# Fitting a minibinder to Csm2

How can a small protein cover exposed hydrophobic side chains while also accommodating the acids and bases beside them? That is the problem posed by this largely helical site on Csm2, a CRISPR system Cms protein from Pasteurellaceae.

Target sequence: MIKEIEKITFGAGKPATIFSDIADECAKLIKKNKDVNTTTQTRKFYDELAIWNERVQQAKNQDTKFKELLPFIKMLKAKVAYAKGRNHIDENFVKVFNKVIDEINDRETLRDAKLFMEAVIGYCKLYELTND

The binder has 78 residues and meets the target with its second and third helices.

Starting design: MNVNLSPTTAAEARRALRRLRREFRIALARRGGDEEDEIREDFSFLAPILAYFIRRGEYEAFGKFLRLLVRFAEMLAA

Computed backbone of the complex, before any changes:
Amino acid sequence: MIKEIEKITFGAGKPATIFSDIADECAKLIKKNKDVNTTTQTRKFYDELAIWNERVQQAKNQDTKFKELLPFIKMLKAKVAYAKGRNHIDENFVKVFNKVIDEINDRETLRDAKLFMEAVIGYCKLYELTND
Amino acid sequence: MNVNLSPTTAAEARRALRRLRREFRIALARRGGDEEDEIREDFSFLAPILAYFIRRGEYEAFGKFLRLLVRFAEMLAA
């Protein structure tokens, strides 16, 4: 298993640098192959995750809403597999994203996952803009 | 560019972010061109991440991310 991905942990046990150094490490892994994983292709998965997080955060009963939406959150793994089959993203993005989804089990870890992917996409975008 | 890259308080970090926003506007105005809307969209996605780090009190993370964004702004001005 890739060492950067193993560090992805949400909730009470999340590392202090989850949204900074660990997100940066994952972004560097994702941007290793410059021919794929453009933020145009990868940001859509963050956008969907952010929508699900927003719906949970605005619900009267957030735990109930989370349980209702969890199957759709998990369905994102199928969508990323489809995108890999089209060669717009590679196995490194799939492994990072799947680990993120696997670590989601409640409203808090969903929020952490959304913030983590936001940071990852942010670092990825910065590397694209600075030709790193 | 005169941006504090190592703020240790919310006030210092907010000041650094305000300076970055100003320098970005100046750099974009000097550059001009057909890419202005796309570059502005990129900054509108990235700058809120810095604001989030301020709200969490994560000033080391703020500084690391800020350094990259300053590099982006400097490349725009080049």

The structures and binding outcomes here are all computed, with no experimental measurements behind them. Each candidate is made from the running best and compared with it.

## Helix 3 and its neighbours

Problem: Would E60R help or hurt the interaction with the target?

Solution: It is predicted to help greatly. Binder Glu60, on helix 3, has no steady partner, whereas Arg60 forms a salt bridge with target Asp21. Binder Lys64 switches from that aspartate to target Asp24. Giving each acid its own positive partner probably explains the gain. E60R is carried forward.

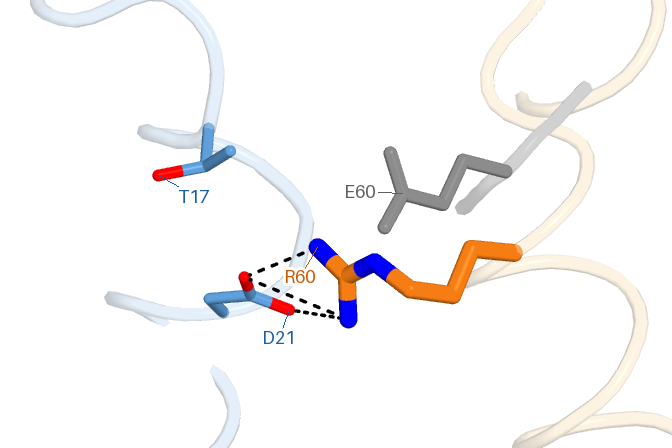
E60R beside target Thr17 and Asp21, with the old side chain gray, the new one orange and target residues blue. Here and below, any dashes link polar atoms that lie close in one sampled model; a bond that most other predictions lack is treated as absent in the text.

Problem: Does the I49V and L68H variant represent an improvement in binding?

Solution: No, a large regression is predicted, and neither edit is kept. In the running best, binder Ile49 rests against target Glu118, and binder Leu68 against target Leu126 and Tyr127. The variant cannot be placed reliably. Polar histidine may suit that hydrophobic patch poorly, but either edit could be responsible.

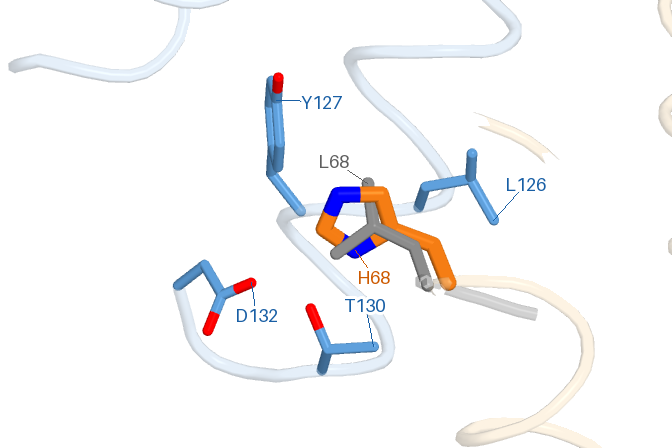
L68H with target Leu126, Tyr127, Thr130 and Asp132.

Problem: Are F72Y and A73V expected to increase affinity?

Solution: Yes, an increase is expected, and both join the running best. Binder Tyr72 lies against target Leu129 just as phenylalanine does, while binder position 73 has no steady contact either way. The contacts do not explain the gain.

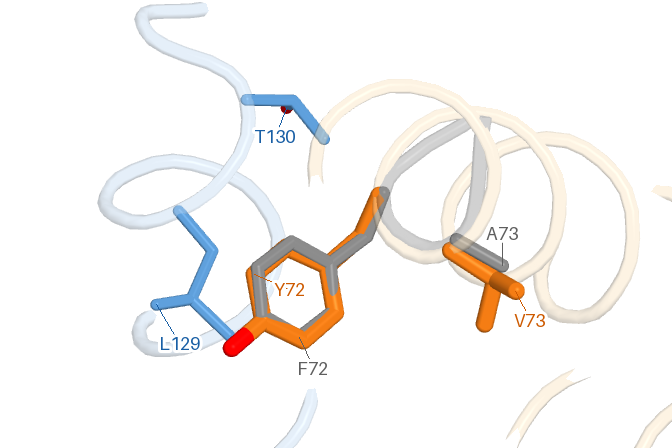
F72Y and A73V with target Leu129 and Thr130.

## Along helix 2

Problem: How would you characterise the impact of F45M and Y72L on the bound state?

Solution: The modelled bound state is strongly destabilised, so the running best stands. Binder Phe45 nestles among target Arg43, Tyr46, Glu118, Ile121 and Gly122, and binder Tyr72 covers target Leu129. With both rings replaced, no dependable arrangement emerges. Flexible methionine may substitute poorly for a broad ring, though its effect is not isolated.

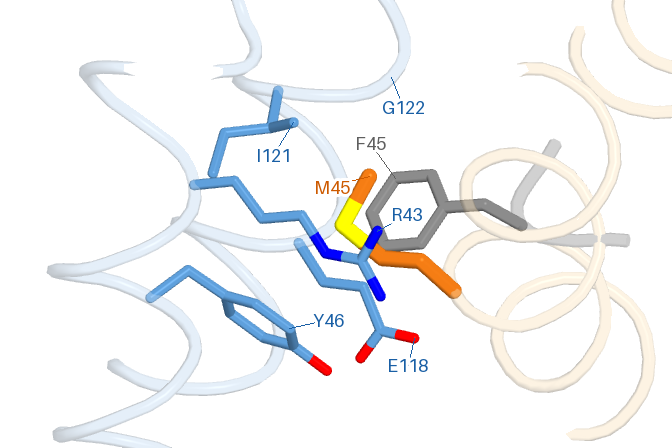
F45M among target Arg43, Tyr46, Glu118, Ile121 and Gly122.

Problem: If I49V alone were adopted, would it be worth keeping?

Solution: No, predicted binding declines sharply. Binder Val49 still touches target Glu118, but binder Phe45 loses target Glu118 and Gly122, and binder Tyr52 loses target Phe19. Despite some new packing elsewhere, binder Arg56 also nears the like charge of target Arg111. In this setting, removing one carbon seems to unsettle the neighbours.

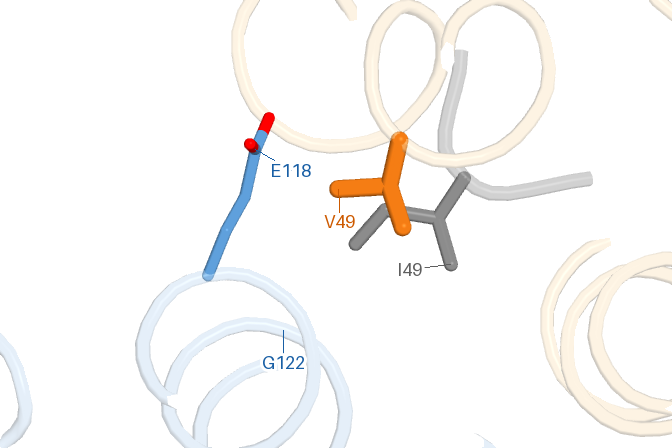
I49V beside target Glu118 and Gly122.

Problem: Would Y52D with R56S help or hurt the interaction?

Solution: The pair is predicted to help and is carried forward. Binder position 52 trades packing against target Phe19 and Leu115 for a salt bridge to target Lys114, despite lying against the target's acidic Glu118. Binder position 56 leaves target Ala16 and Phe19 and makes a backbone hydrogen bond to target Arg111. The new charge pair may contribute, but the whole binder shifts, so neither edit can claim the credit.

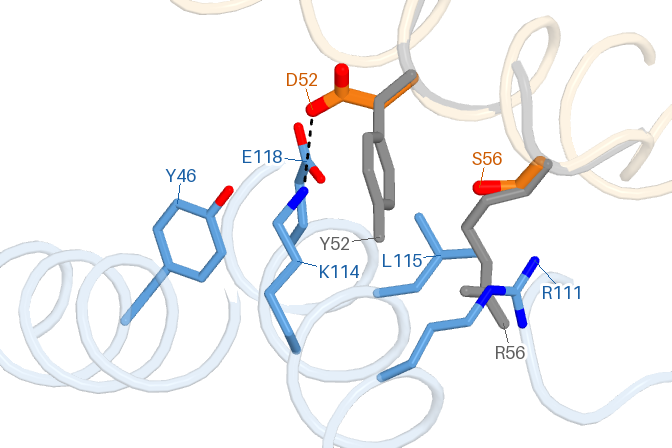
Y52D and R56S near target Arg111, Lys114, Leu115 and Glu118, with the old binder laid onto the new pose.

Problem: Does combining P48G, I49V and S56R improve binding?

Solution: Yes, an improvement is predicted, and all three are kept. Binder Arg56 now pairs with target Asp112 and lies along target Arg111 and Leu115, although the target's Lys14 and Arg111 share its charge. Binder Arg60 gains bonds to target Ser20 and Asp21. Binder position 48 still grazes target Glu118, and position 49 still leans on it. Valine, costly earlier, is accommodated here, perhaps because of the shifted pose or the loss of the adjacent proline.

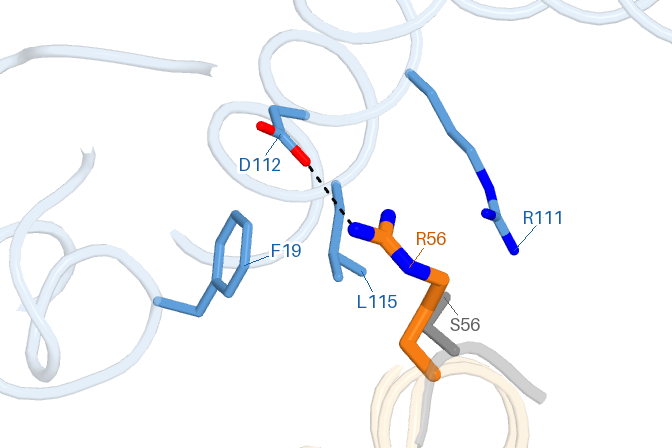
S56R with target Phe19, Arg111, Asp112 and Leu115.

Problem: Are L5Y, G48S and R56E expected to increase affinity?

Solution: No; little change is expected, and none is adopted. Binder loop position 5 has no steady contact either way, and Ser48 only brushes target Glu118. Binder Glu56 forms a salt bridge with target Arg111 in place of the one to Asp112. This mixed patch apparently offers a partner for either charge.

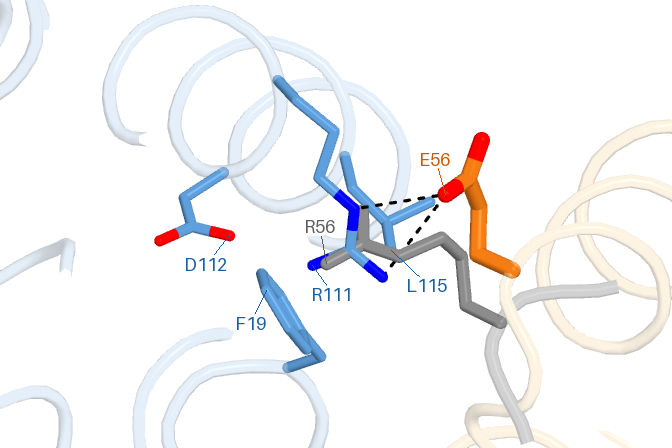
R56E with target Phe19, Arg111, Asp112 and Leu115.

## The hydrophobic face and its charged borders

Problem: How would F45Y, E58W and K64G affect the bound state?

Solution: It is greatly destabilised in the prediction, and the candidate is dropped. Binder Tyr45 retains target Arg43 and Ile121 and adds a hydrogen bond to the target's Glu118 backbone. Binder Trp58, in a loop, reaches target Leu115 as well as Phe19. Binder Gly64, however, loses all of lysine's contacts, including salt bridges to target Asp21 and Asp24. That loss is a plausible cause, though the larger side chains could also contribute.

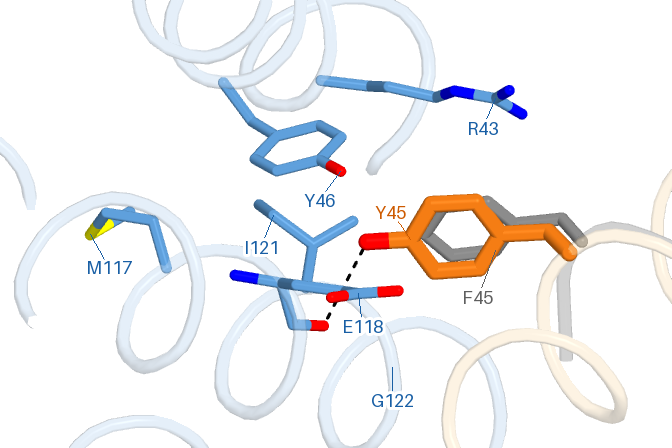
F45Y among target Arg43, Tyr46, Glu118 and Ile121.

Problem: Would I26R, K64H and M75E be worth keeping?

Solution: Not especially; predicted binding barely changes, so the running best stays. Binder His64 preserves lysine's packing and hydrogen-bonds to target Asp24, which may offset the missing salt bridges. Binder Glu75 touches target Thr130 more lightly than methionine does, and position 26, on binder helix 1, has no steady partner.

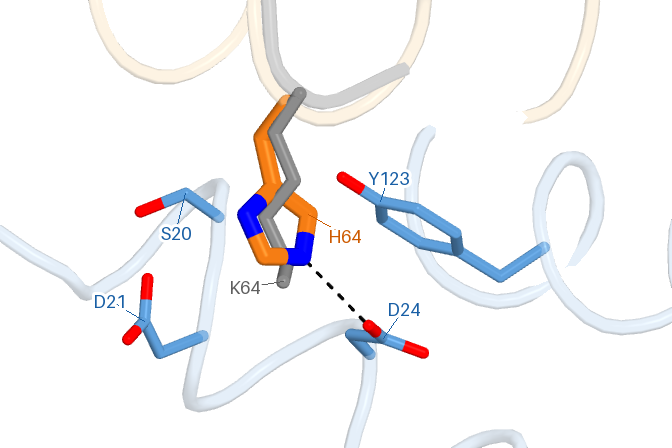
K64H with target Ser20, Asp21, Asp24 and Tyr123.

Problem: Would D42N with F65Y help or hurt the interaction?

Solution: The pair is predicted to hurt and is set aside. Binder Asn42 stays against target Lys125 and Leu129 but loses the salt bridge to the lysine. Binder Tyr65 still covers target Gly122, Tyr123 and Leu126, bringing a hydroxyl to a largely nonpolar surface. Either the lost charge or the added polarity could be the cost.

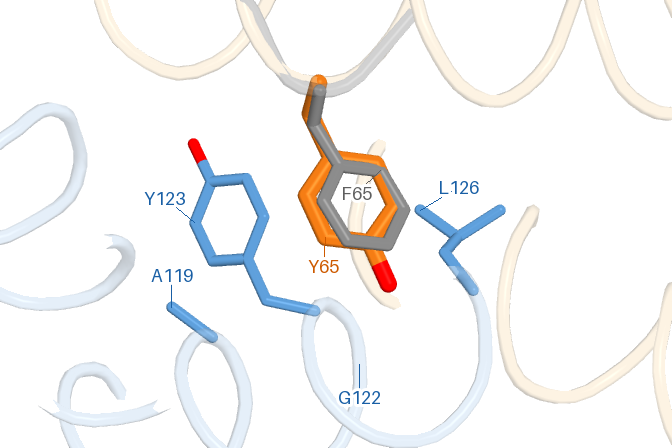
F65Y against target Ala119, Gly122, Tyr123 and Leu126.

Problem: Is Y72I expected to increase affinity?

Solution: No; essentially no change is expected, and tyrosine stays. Binder Ile72 meets the same target residues, Leu129 and Thr130. This suggests that hydrophobic bulk suffices here, and that the earlier F45M and Y72L result may owe more to position 45.

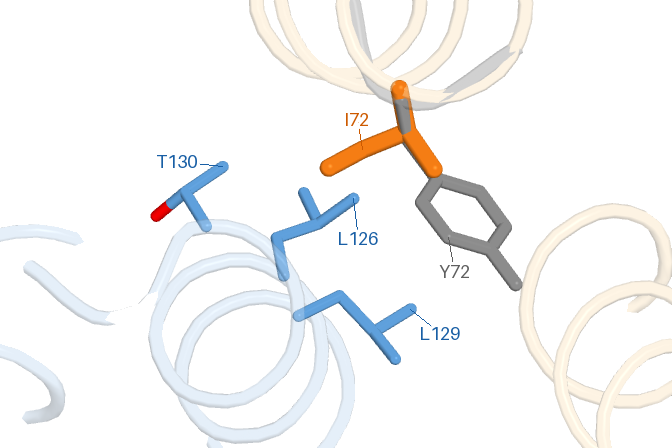
Y72I beside target Leu126, Leu129 and Thr130.

Problem: How would you characterise the impact of L68P on the bound state?

Solution: The computed bound state is destabilised, so leucine remains. Binder Leu68 spans target Tyr123, Leu126 and Tyr127, while proline reaches only Leu126. Binder Asp52 also loses its salt bridge to target Lys114. Proline lacks the backbone NH that a helix uses for hydrogen bonding, so it may distort helix 3.

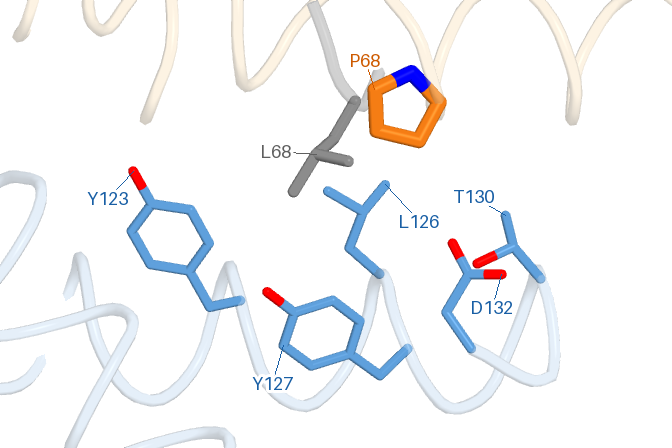
L68P with target Tyr123, Leu126 and Tyr127.

Problem: What impact would L46A have on the bound state?

Solution: Severe destabilisation is predicted, and the edit is discarded. Binder Leu46 fits against target Gly122, Lys125 and Leu126, whereas alanine scarcely reaches Leu126. Contacts rearrange along helix 2, and binder Asp52 again parts from target Lys114. Glycine has no side chain, so target Gly122 probably leaves a hollow that leucine fills and alanine cannot.

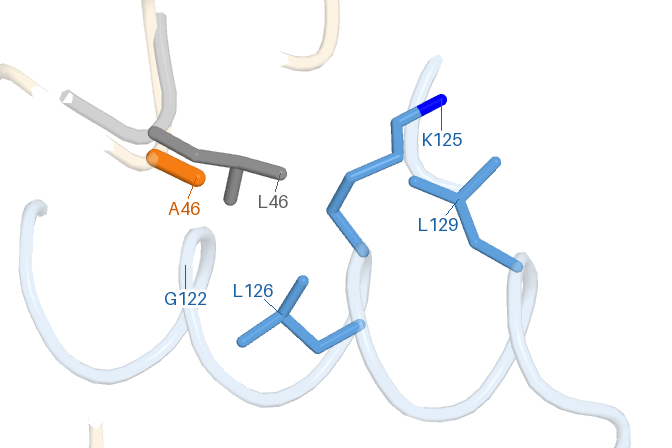
L46A facing target Gly122, Lys125, Leu126 and Leu129.

Problem: If A61M and K64L were adopted, would they be worth keeping?

Solution: No, predicted binding falls steeply. In the running best, binder Ala61 sits against target Phe19 and Ser20, and binder Lys64 pairs with target Asp21 and Asp24. The variant's placement is too uncertain to read contacts from. Methionine may crowd the target loop, and leucine offers the acids no polar partner, but these effects cannot be separated.

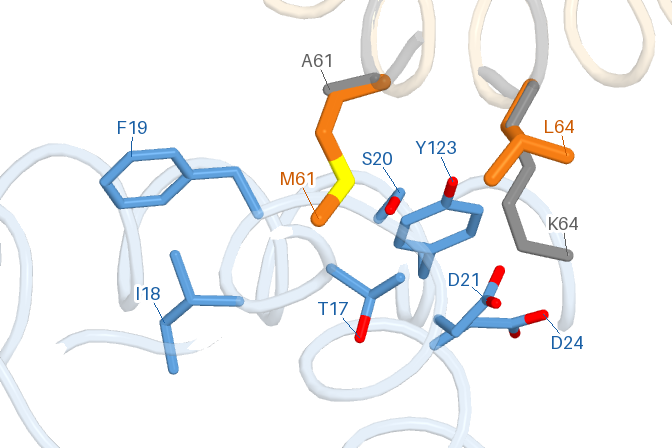
K64L and A61M near target Phe19, Ser20, Asp21 and Asp24, with the variant laid onto the earlier design's pose.

## Around the target's Phe19 and Tyr123

Problem: Would F53Y help or hurt the interaction?

Solution: Neither, really, according to the prediction, so phenylalanine stays. Binder Phe53 contacts target Phe19, Leu115 and Ala119. Tyrosine keeps only Phe19 but hydrogen-bonds to its backbone, while binder Asp52 loses its salt bridge. The gains and losses appear to cancel.

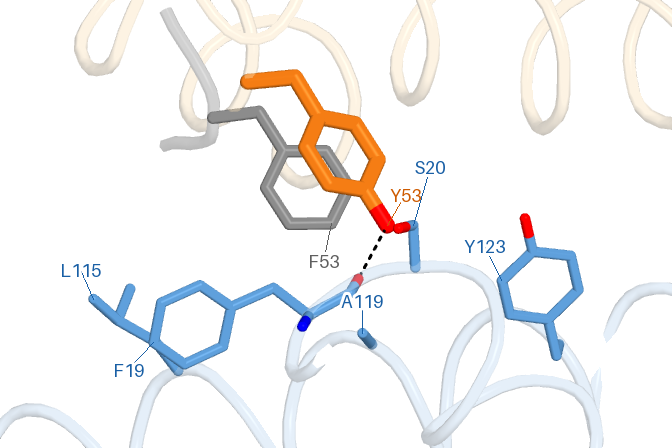
F53Y among target Phe19, Ser20, Leu115 and Ala119.

Problem: Does the L68V variant represent an improvement in binding?

Solution: No; predicted binding is neither better nor worse, and leucine is retained. Like proline, binder Val68 keeps target Leu126 and gives up Tyr123 and Tyr127. Since valine sheds those contacts harmlessly, proline's penalty more likely comes from its effect on the backbone.

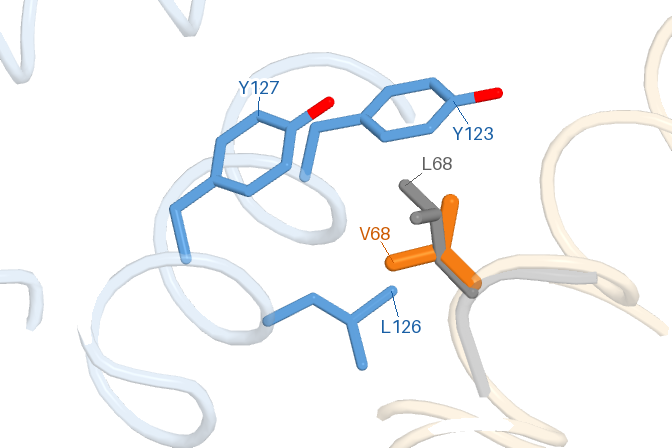
L68V with target Tyr123, Leu126 and Tyr127.

Problem: Are R56Y and Y72D expected to increase affinity?

Solution: No; a decrease is expected, and neither is kept. Binder Tyr56 gains hydrogen bonds to target Asn53 and Arg111 but forfeits the salt bridge to target Asp112. Binder Asp72 only skims target Leu126, Leu129 and Thr130, and binder Arg60 loses its bonds to target Ser20 and Asp21. Placing a charge beside leucines is a likely cost, though it is not tested alone.

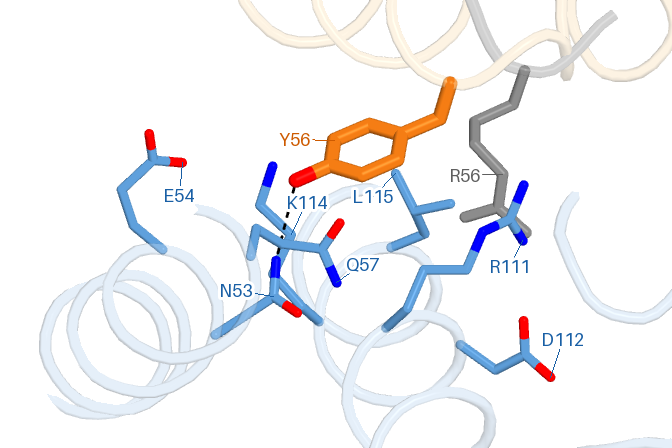
R56Y with target Asn53, Arg111, Asp112 and Leu115.

Problem: How would you characterise the impact of R60Y and F65V on the bound state?

Solution: The modelled stability is about the same, and the running best holds. Binder Tyr60 replaces the salt bridge to target Asp21 with a hydrogen bond. Binder Val65 keeps target Tyr123 but loses Gly122 and Leu126. Both edits may be tolerated, or one may compensate for the other.

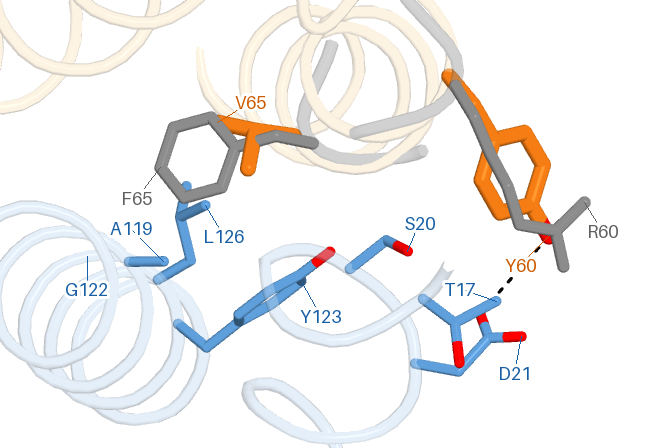
R60Y and F65V with target Ser20, Asp21, Gly122, Tyr123 and Leu126.

## The whole interface

The overall best is the candidate that adds P48G, I49V and S56R. It differs from the start by P48G, I49V, Y52D, E60R, F72Y and A73V, with position 56 back at arginine. Its interface is modelled with confidence, and it is predicted to bind far better than the starting design.

Final design: MNVNLSPTTAAEARRALRRLRREFRIALARRGGDEEDEIREDFSFLAGVLADFIRRGEYRAFGKFLRLLVRYVEMLAA

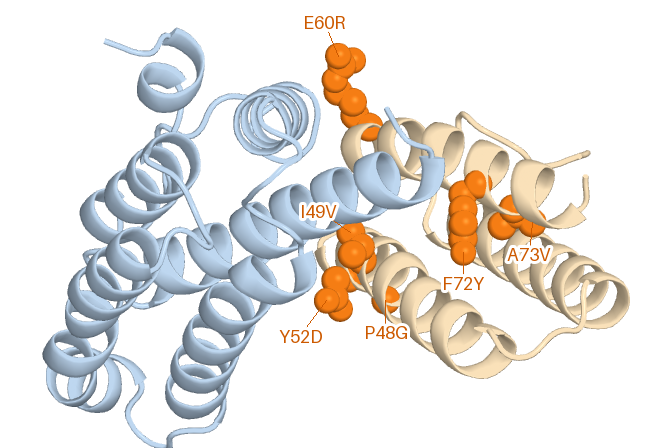
The final complex, with the target pale blue, the binder pale orange and side chains that differ from the start as orange spheres.

The predictions favor a hydrophobic centre. Binder Leu46, over target Gly122, Lys125 and Leu126, has the clearest support, with binder Phe45, Phe53, Phe65 and Leu68 extending the packing. There is some latitude: the binder accepts tyrosine at 53, valine at 68 and isoleucine at 72.

Around that centre, they favor partners for the target's charges. Binder positions 60 and 64 suit basic or hydrogen-bond-donating side chains facing target Asp21 and Asp24. Binder Asp42 and Asp52 meet target Lys125 and Lys114 respectively, while binder position 56 appears to accept either charge.

They argue against alanine at binder position 46, glutamate at 60 and proline at 68. Less certainly, because the edits come in groups, they discourage replacing Phe45, neutralising Asp42, enlarging Ala61, removing polarity at 64 or putting an acid at 72. Valine at 49 is costly in one setting and accommodated in another, so judge it together with its neighbours.